# Nanobody design against FK506-binding protein

Target, FK506-binding protein: MGGLIIEDLQEGFGKEAVKGKEITVHYTGWLENGTKFDSSLDRRQPLTITLGVGQVIKGWDEGFGGMKEGGKRKLTIPSEMGYGAHGAGGVIPPHATLIFEVELLKVYE

Starting nanobody (numbered sequentially, not by an antibody scheme): EVQLVESGGGLVQTGDSLRLSCAASGSDFNKMIFAWFRQAPGKQRELVARVEGFVSFVYADFAKVRFTISRDTAKQTVYLQMSSLRPEDTAVYYCAVELDGKEYWGQGTQVTVSS

Modelled complex:
Amino acid sequence: MGGLIIEDLQEGFGKEAVKGKEITVHYTGWLENGTKFDSSLDRRQPLTITLGVGQVIKGWDEGFGGMKEGGKRKLTIPSEMGYGAHGAGGVIPPHATLIFEVELLKVYE
Amino acid sequence: EVQLVESGGGLVQTGDSLRLSCAASGSDFNKMIFAWFRQAPGKQRELVARVEGFVSFVYADFAKVRFTISRDTAKQTVYLQMSSLRPEDTAVYYCAVELDGKEYWGQGTQVTVSS
């Protein structure tokens, strides 16, 4: 998918994240200017989602594929795979590129 | 302590749109996990939509196309935008929050959709 940049920061060795599986992650998200807008670490609670089913922004559904438990990635998500022209919540501006660091904690059957 | 106040319910006709609001009190809005539930007479309470952070949005099957959950940090408010309402959407709608492992509920707001 054009524009999504995936950088492996640390390779995992556990189960692989594939479409349809439930996964638990920690993440932090920033705008390009370095402003943090979201973090599961700030909530002290990892996020559990089902991958590849539209439960999360498109950049996440595309960005976790092939990632293994214990792995860490940096995702640079163009706005069309994030919040597009509208932005979100008064925090994410229109047309924003999003930067995430993500850690895959667990993959479920 | 979290206090939740829902508003925006009412009587509408089939096909109408309605926006529910949930004002959340407290200093930890950004740590809250928000959900809307509904309960029709004689039925069990069911999830409508849930949002966690800015990344995770979960919808019940009946809501996936017609309803949108959103949040506004500046107003400390969560919304449920409902469109194409049907009589089967008639229910009391509850705002719910999870914070630090604890669950908080609003008093509910009635939505009635006439045929």

Every structure here was predicted, and every binding outcome was computed from those models rather than measured.

## Round 1: K31E

The swap K31E reversed a charge in the binder's CDR1, where lysine only grazed target D42 and R43. Predicted binding was essentially unchanged, and the starting design remained the template, the best design so far. Glutamate brushed the same pair just as lightly, probably too lightly for its charge to matter.

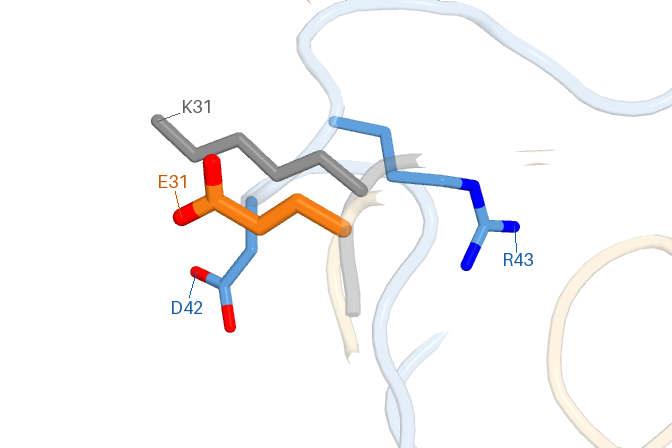
K31E near target D42 and R43, with the old side chain in gray, the new one in orange and target residues in blue. Throughout, dashed lines are the polar contacts of just the one model drawn; the discussion ignores those that don't recur across predictions.

## Round 2: G53L and F54L

G53L and F54L changed neighbors in CDR2. G53 lay at the edge of target Y27, D38 and R43, while F54 rested against F37, D38, Y83, A88, V91 and I92 and hydrogen-bonded through its backbone to D38 and Y83.

Predicted affinity was far lower, and both swaps were dropped. The binder could not be placed reliably. Crowding at position 53 or loss of the aromatic ring could have been responsible.

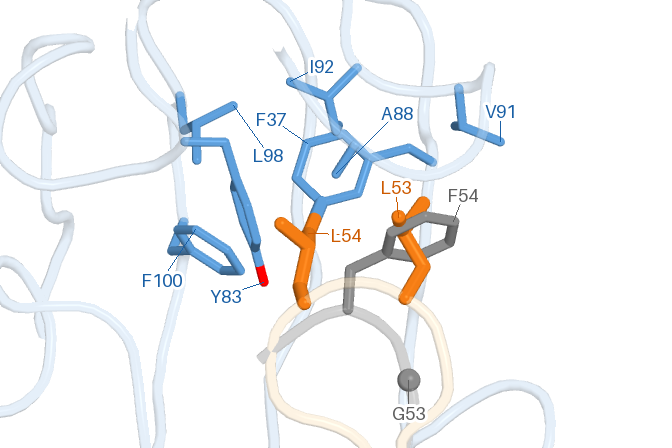
G53L and F54L, with target F37, Y83, A88, V91 and I92.

## Round 3: I33N

I33N replaced a CDR1 isoleucine that had only faint contact with target Q45. The swap was computed to be favorable and entered the template.

Asparagine lightly touched target R43 and Q45. Elsewhere, binder S56 gained a hydrogen bond to target Q55, while binder F54 lost its packing against A88 and I92, and binder F57 against Y83. A short amide may have suited this polar patch better than a hydrocarbon, though the local contacts explained little.

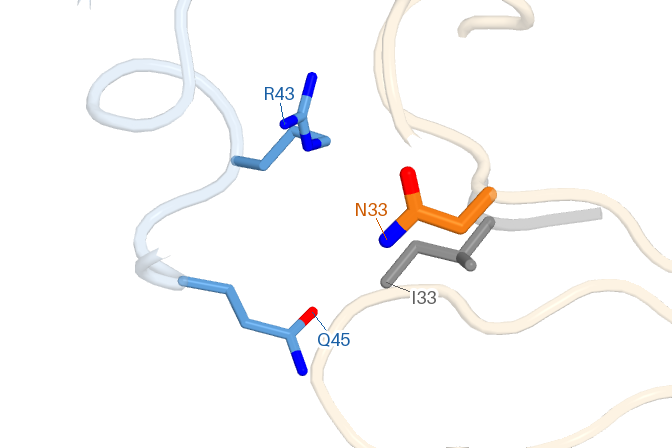
I33N beside target R43 and Q45.

## Round 4: E52S

E52S shortened a CDR2 glutamate that lay against target L47. The variant was predicted to bind more weakly, so E52 stayed.

Serine scarcely reached target Y27 and L47. Binder F54 regained target I92 and binder V55 gained a backbone hydrogen bond with target I57, but K31 lost its packing against R43, and the S56 bond moved to the backbone of Q55. Serine was probably too short to cover L47 as the glutamate had.

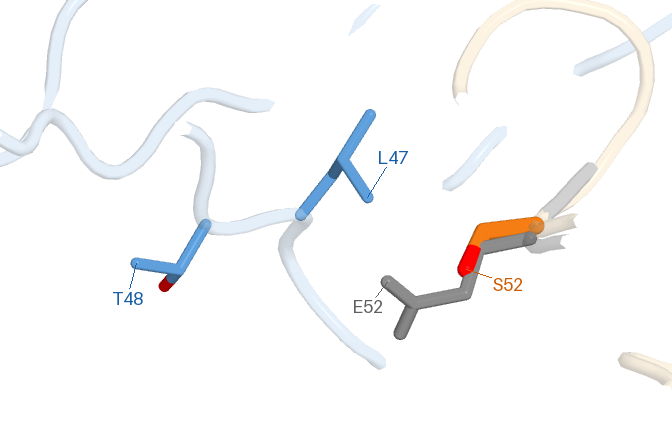
E52S with target L47 and T48.

## Round 5: K31L and N33P

K31L and N33P came together in CDR1. K31 had leaned on target R43, and N33 had skimmed R43 and Q45. Predicted binding was reduced, and neither swap was kept.

Leucine met target D38 and made a backbone hydrogen bond to R43, while proline only grazed Q45. Binder M32 picked up target R43, and F54 picked up A88. These added contacts did not explain the loss; proline may have strained the backbone, but it was not tested alone.

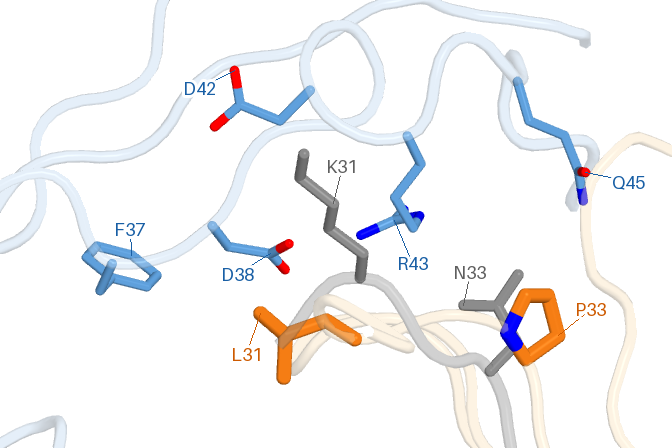
K31L and N33P among target F37, D38, D42, R43 and Q45.

## Round 6: E52R and G53E

E52R reversed the charge of the residue covering target L47, and G53E added a side chain where glycine had been just within reach of target Y27, D38 and R43. The pair was computed to be strongly unfavorable and was discarded. No dependable binding pose emerged. As in round 2, position 53 may have lacked room, though the accompanying swap again clouded the cause.

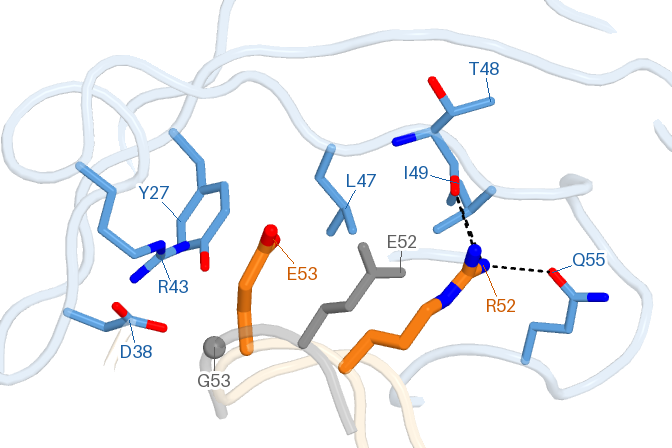
E52R and G53E, with target Y27, D38, R43 and L47.

## Round 7: V55I

V55I added a carbon to a CDR2 valine nestled against target Y27, W60 and F100. Predicted affinity was higher, and I55 was carried forward.

Isoleucine kept target Y27 and W60 and reached V56 and I57 in place of F100. Binder framework residue T73 settled against target V91, while K31 eased off R43. The larger hydrophobic side chain probably filled this aromatic and aliphatic pocket more completely.

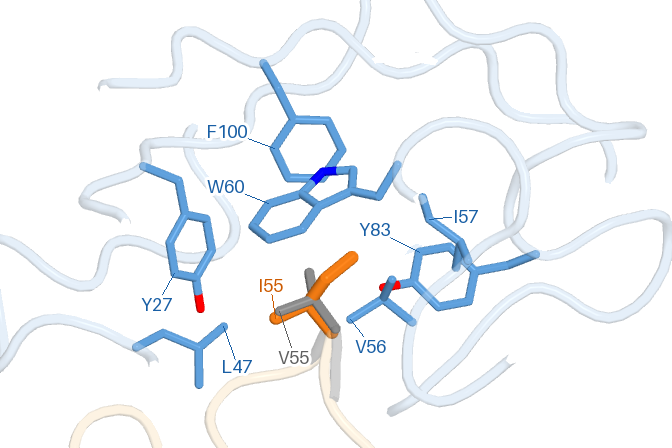
V55I amid target Y27, V56, I57, W60 and F100.

## Round 8: I55K and F57V

I55K was paired with F57V. Binder I55 had contacted target Y27, V56, I57 and W60, and binder F57 had shared a backbone hydrogen bond with target Q55. This design was predicted to bind much more weakly, and the template stood.

The modelled complex was too uncertain to show contacts. Burying a charged lysine in a nonpolar pocket would be costly, although F57V may also have contributed.

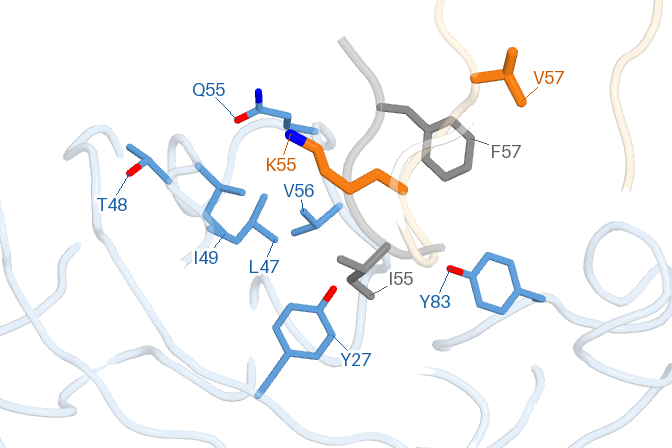
I55K and F57V, with target Y27, Q55, V56 and Y83.

## Round 9: S56V

S56V replaced a CDR2 serine that touched target L47 and hydrogen-bonded to Q55. Predicted binding was sharply reduced, and the swap was set aside. No trustworthy pose was found. Valine has no side-chain hydrogen-bonding group, and its branch next to the backbone may have fitted poorly.

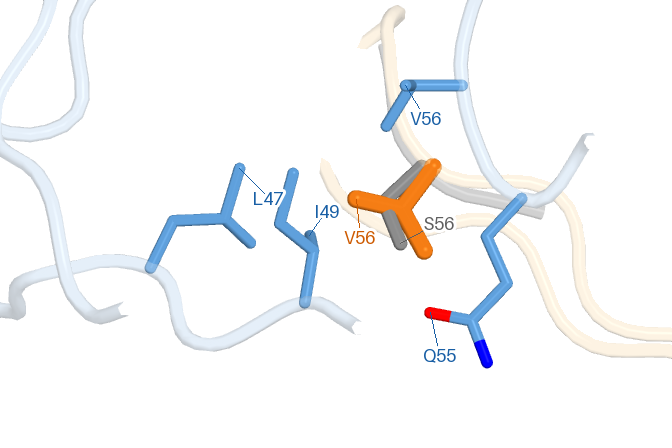
S56V near target L47, I49, Q55 and V56.

## Round 10: D100Y

In CDR3, D100Y replaced an aspartate that formed a salt bridge with target R44. The variant was predicted to bind more tightly and became the template.

Tyrosine lay against both target R43 and R44. Binder K31 also gained packing against target D42, and F54 against I92. An aromatic ring can lie along an arginine's chain and flat charged head, and that broader contact may have outweighed an exposed salt bridge.

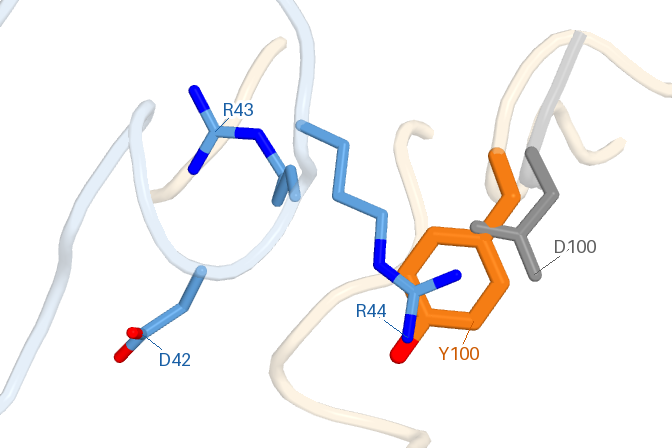
D100Y beside target D42, R43 and R44.

## Round 11: K31E and S56H

K31E returned alongside S56H. By now K31 rested on target D42 and R43, while S56 still touched target L47 and hydrogen-bonded to Q55. Predicted binding was improved, and the template took both swaps.

Histidine preserved the serine's contacts and added packing against target I49, Q55 and V56. E31 stayed on D42 and R43, despite sharing the negative charge of D42. Binder F54 gained target G89, V58 lost Q55, and T73 lost a hydrogen bond to the G89 backbone. Histidine, larger yet still polar, was the likelier contributor, since K31E alone had been neutral, albeit on an earlier template.

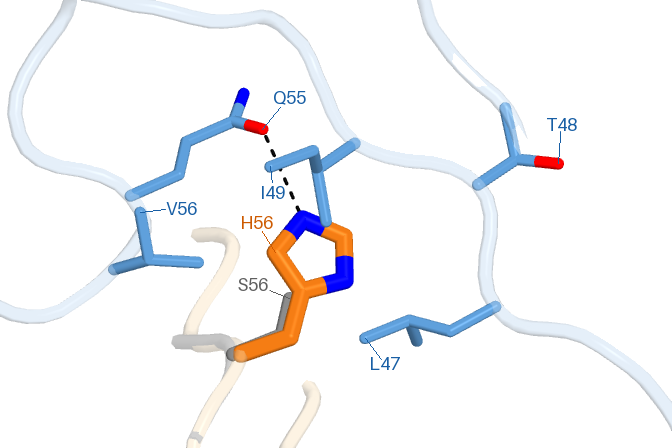
S56H with target L47, I49, Q55 and V56.

## Round 12: H56R and Y100F

This round combined H56R with Y100F. H56 had spanned target L47, I49, Q55 and V56, and Y100 had covered target R43 and R44. Predicted affinity was much lower, so neither was retained.

Arginine lost target V56 but kept the hydrogen bond to Q55 and added another to the T48 backbone. Phenylalanine touched the same arginines as tyrosine. A long, charged side chain may have suited the largely nonpolar patch poorly, but the missing tyrosine hydroxyl could also have mattered.

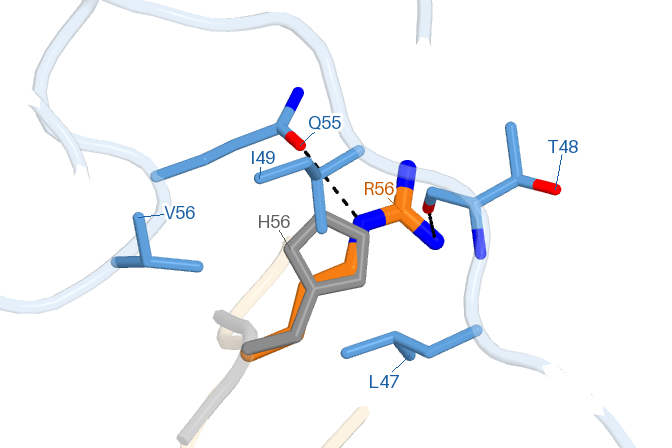
H56R with target L47, T48, I49, Q55 and V56.

## Round 13: F54D

F54D put an acid in place of the ring that contacted target D38, G89, V91 and I92, at a position whose backbone bonded to D38 and Y83. The swap was computed to be highly unfavorable, and F54 stayed. The prediction gave no reliable placement. Aspartate probably gave up nonpolar packing while bringing a like charge toward target D38.

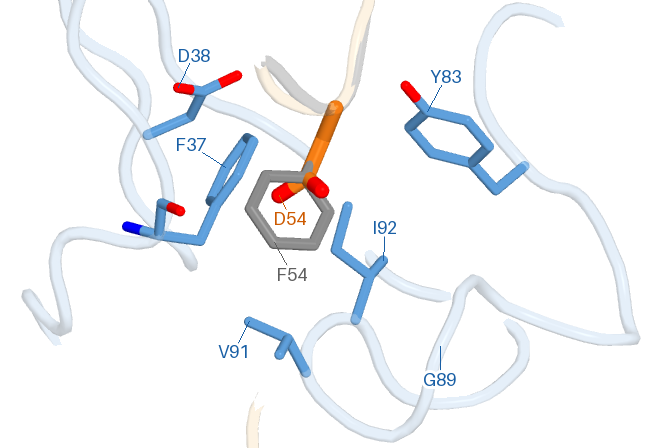
F54D among target D38, Y83, G89, V91 and I92.

## Round 14: F57V

F57V was tried alone, at a residue whose clear link to the target was a backbone hydrogen bond with Q55. Predicted affinity was lower, and the template kept F57.

Valine preserved that bond. Binder I55 gained a backbone hydrogen bond to target D38 and V58 regained Q55, while F54 lost G89. The contacts offered no clear explanation; the ring may have helped to hold CDR2 in shape.

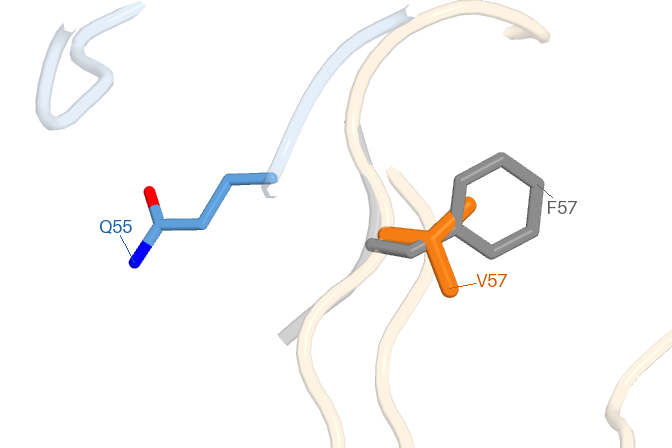
F57V next to target Q55.

## Round 15: F54V and Y100F

F54V was combined with Y100F. F54 had lain against target D38, G89, V91 and I92, and Y100 against target R43 and R44. The pair was computed to be unfavorable and was not carried forward.

Valine kept the backbone hydrogen bonds and touched target F37 and D38, but fell short of G89, V91 and I92. Binder F100 retained both arginines. Lost reach at position 54 was a plausible cause, though it could not be separated from Y100F.

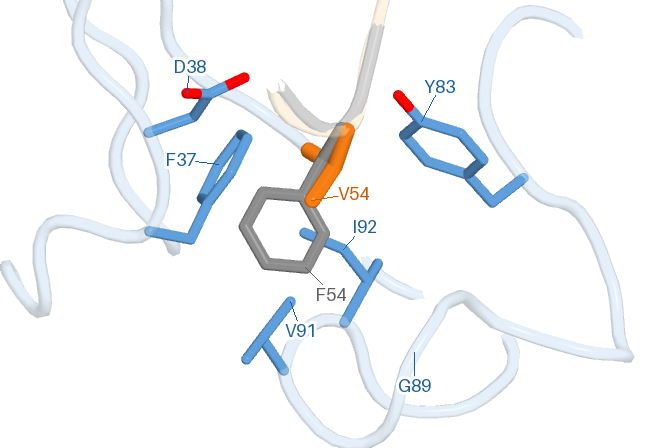
F54V with target F37, D38, G89, V91 and I92.

## Round 16: F57I

F57I placed isoleucine at the position whose backbone paired with target Q55. Predicted binding was greatly reduced, leaving the template as it was.

The backbone bond survived. Binder F54 shifted from target G89 toward F37 and A88, and T73 gained a hydrogen bond to the G89 backbone. Both aliphatic replacements of F57 thus coincided with F54 leaving G89, hinting at an indirect effect on the loop, but the size of the loss remained unexplained.

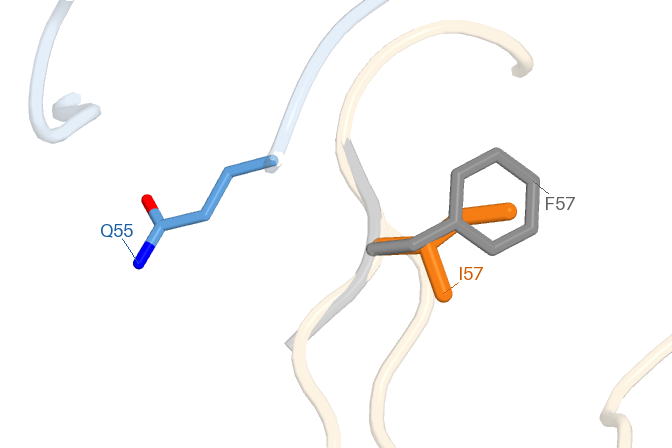
F57I next to target Q55.

## Round 17: F54E and Y100D

F54E and Y100D exchanged aromatic rings for acids, the first where F54 met target D38, G89, V91 and I92, the second where Y100 met target R43 and R44. The design was predicted to bind far more weakly and was dropped.

E54 kept its backbone bonds but packed only against target F37 and D38. Binder D100 restored the salt bridge with target R44, and E31 left D42 and R43 to bridge to R44 as well. The new charge pairs apparently could not replace the aromatic packing, consistent with rounds 10 and 13.

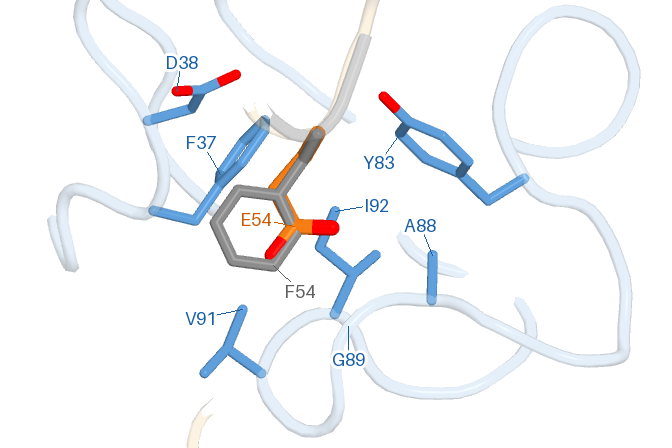
F54E among target F37, D38, Y83, V91 and I92.

## Round 18: N33Q

N33Q lengthened an asparagine that, in this template, hydrogen-bonded to target R43. Predicted affinity was far lower, so N33 remained.

Glutamine rested against R43 without that bond, and binder E98 lost its hydrogen bond to target Q45. The extra carbon probably moved the amide out of position and disturbed the neighboring polar contacts.

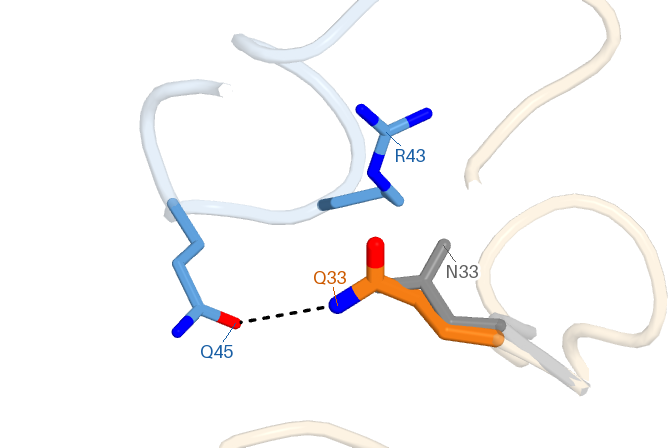
N33Q beside target R43 and Q45.

## Round 19: I55S

I55S put a small polar residue where isoleucine had contacted target Y27, V56, I57 and W60. The swap was computed to be very unfavorable and was rejected. No credible bound arrangement was obtained. Serine would probably have left the pocket underfilled and its hydroxyl in nonpolar surroundings.

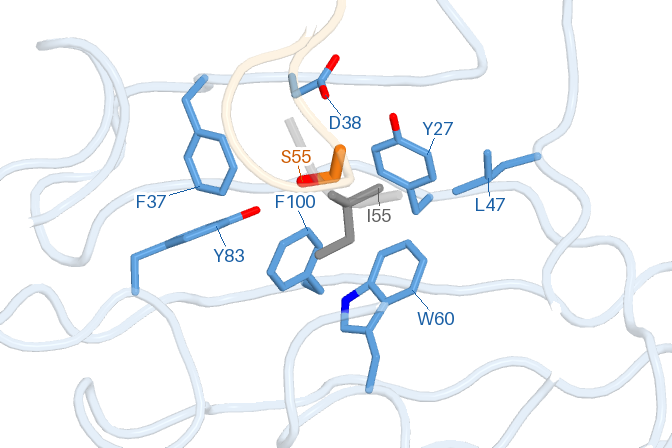
I55S with target Y27, W60, Y83 and F100.

## The final design and what the target favors

The best design was the template from round 11, carrying K31E, I33N, V55I, S56H and D100Y. It was predicted to bind far more tightly than the starting nanobody, and its interface was modelled with confidence.

Final nanobody: EVQLVESGGGLVQTGDSLRLSCAASGSDFNEMNFAWFRQAPGKQRELVARVEGFIHFVYADFAKVRFTISRDTAKQTVYLQMSSLRPEDTAVYYCAVELYGKEYWGQGTQVTVSS

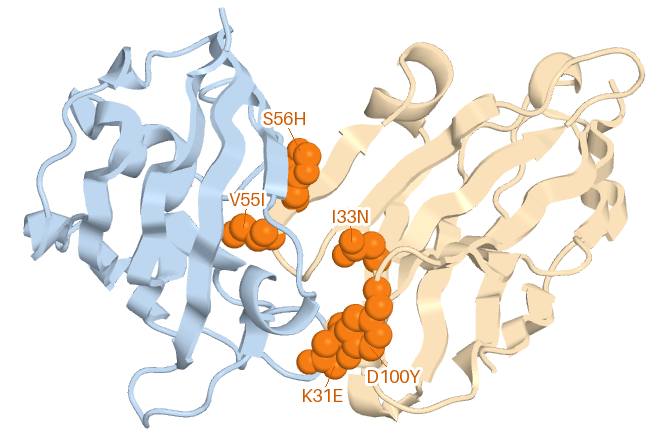
The whole final complex, with the target in pale blue, the binder in pale orange and side chains that differ from the start as orange spheres.

CDR2 carried most of the modelled interface. The predictions favored phenylalanine at binder position 54, reaching target G89, V91 and I92 while its backbone bonded to D38 and Y83. At 55 they favored a hydrophobic side chain, isoleucine over valine, for the pocket of target Y27, V56, I57 and W60. At 56, histidine combined packing with a hydrogen bond to target Q55. Around this core, the binder did best keeping E52 over target L47, glycine at 53 (changed only in paired swaps) and phenylalanine at 57, whose side chain mattered even though its contact ran through the backbone.

Along the target's polar stretch from D42 to Q45, the predictions favored the short amide of asparagine at binder position 33, and tyrosine over aspartate at 100. Position 31 accepted either lysine or glutamate. Binder E98 and T73 added hydrogen bonds to target Q45 and G89, respectively.

The predictions argued against acidic or smaller residues at 54, polar or charged ones at 55, valine at 56, valine or isoleucine at 57, serine at 52 and a longer amide at 33. Overall, they favored a filled pocket, aromatic packing and well-placed hydrogen bonds over additional salt bridges.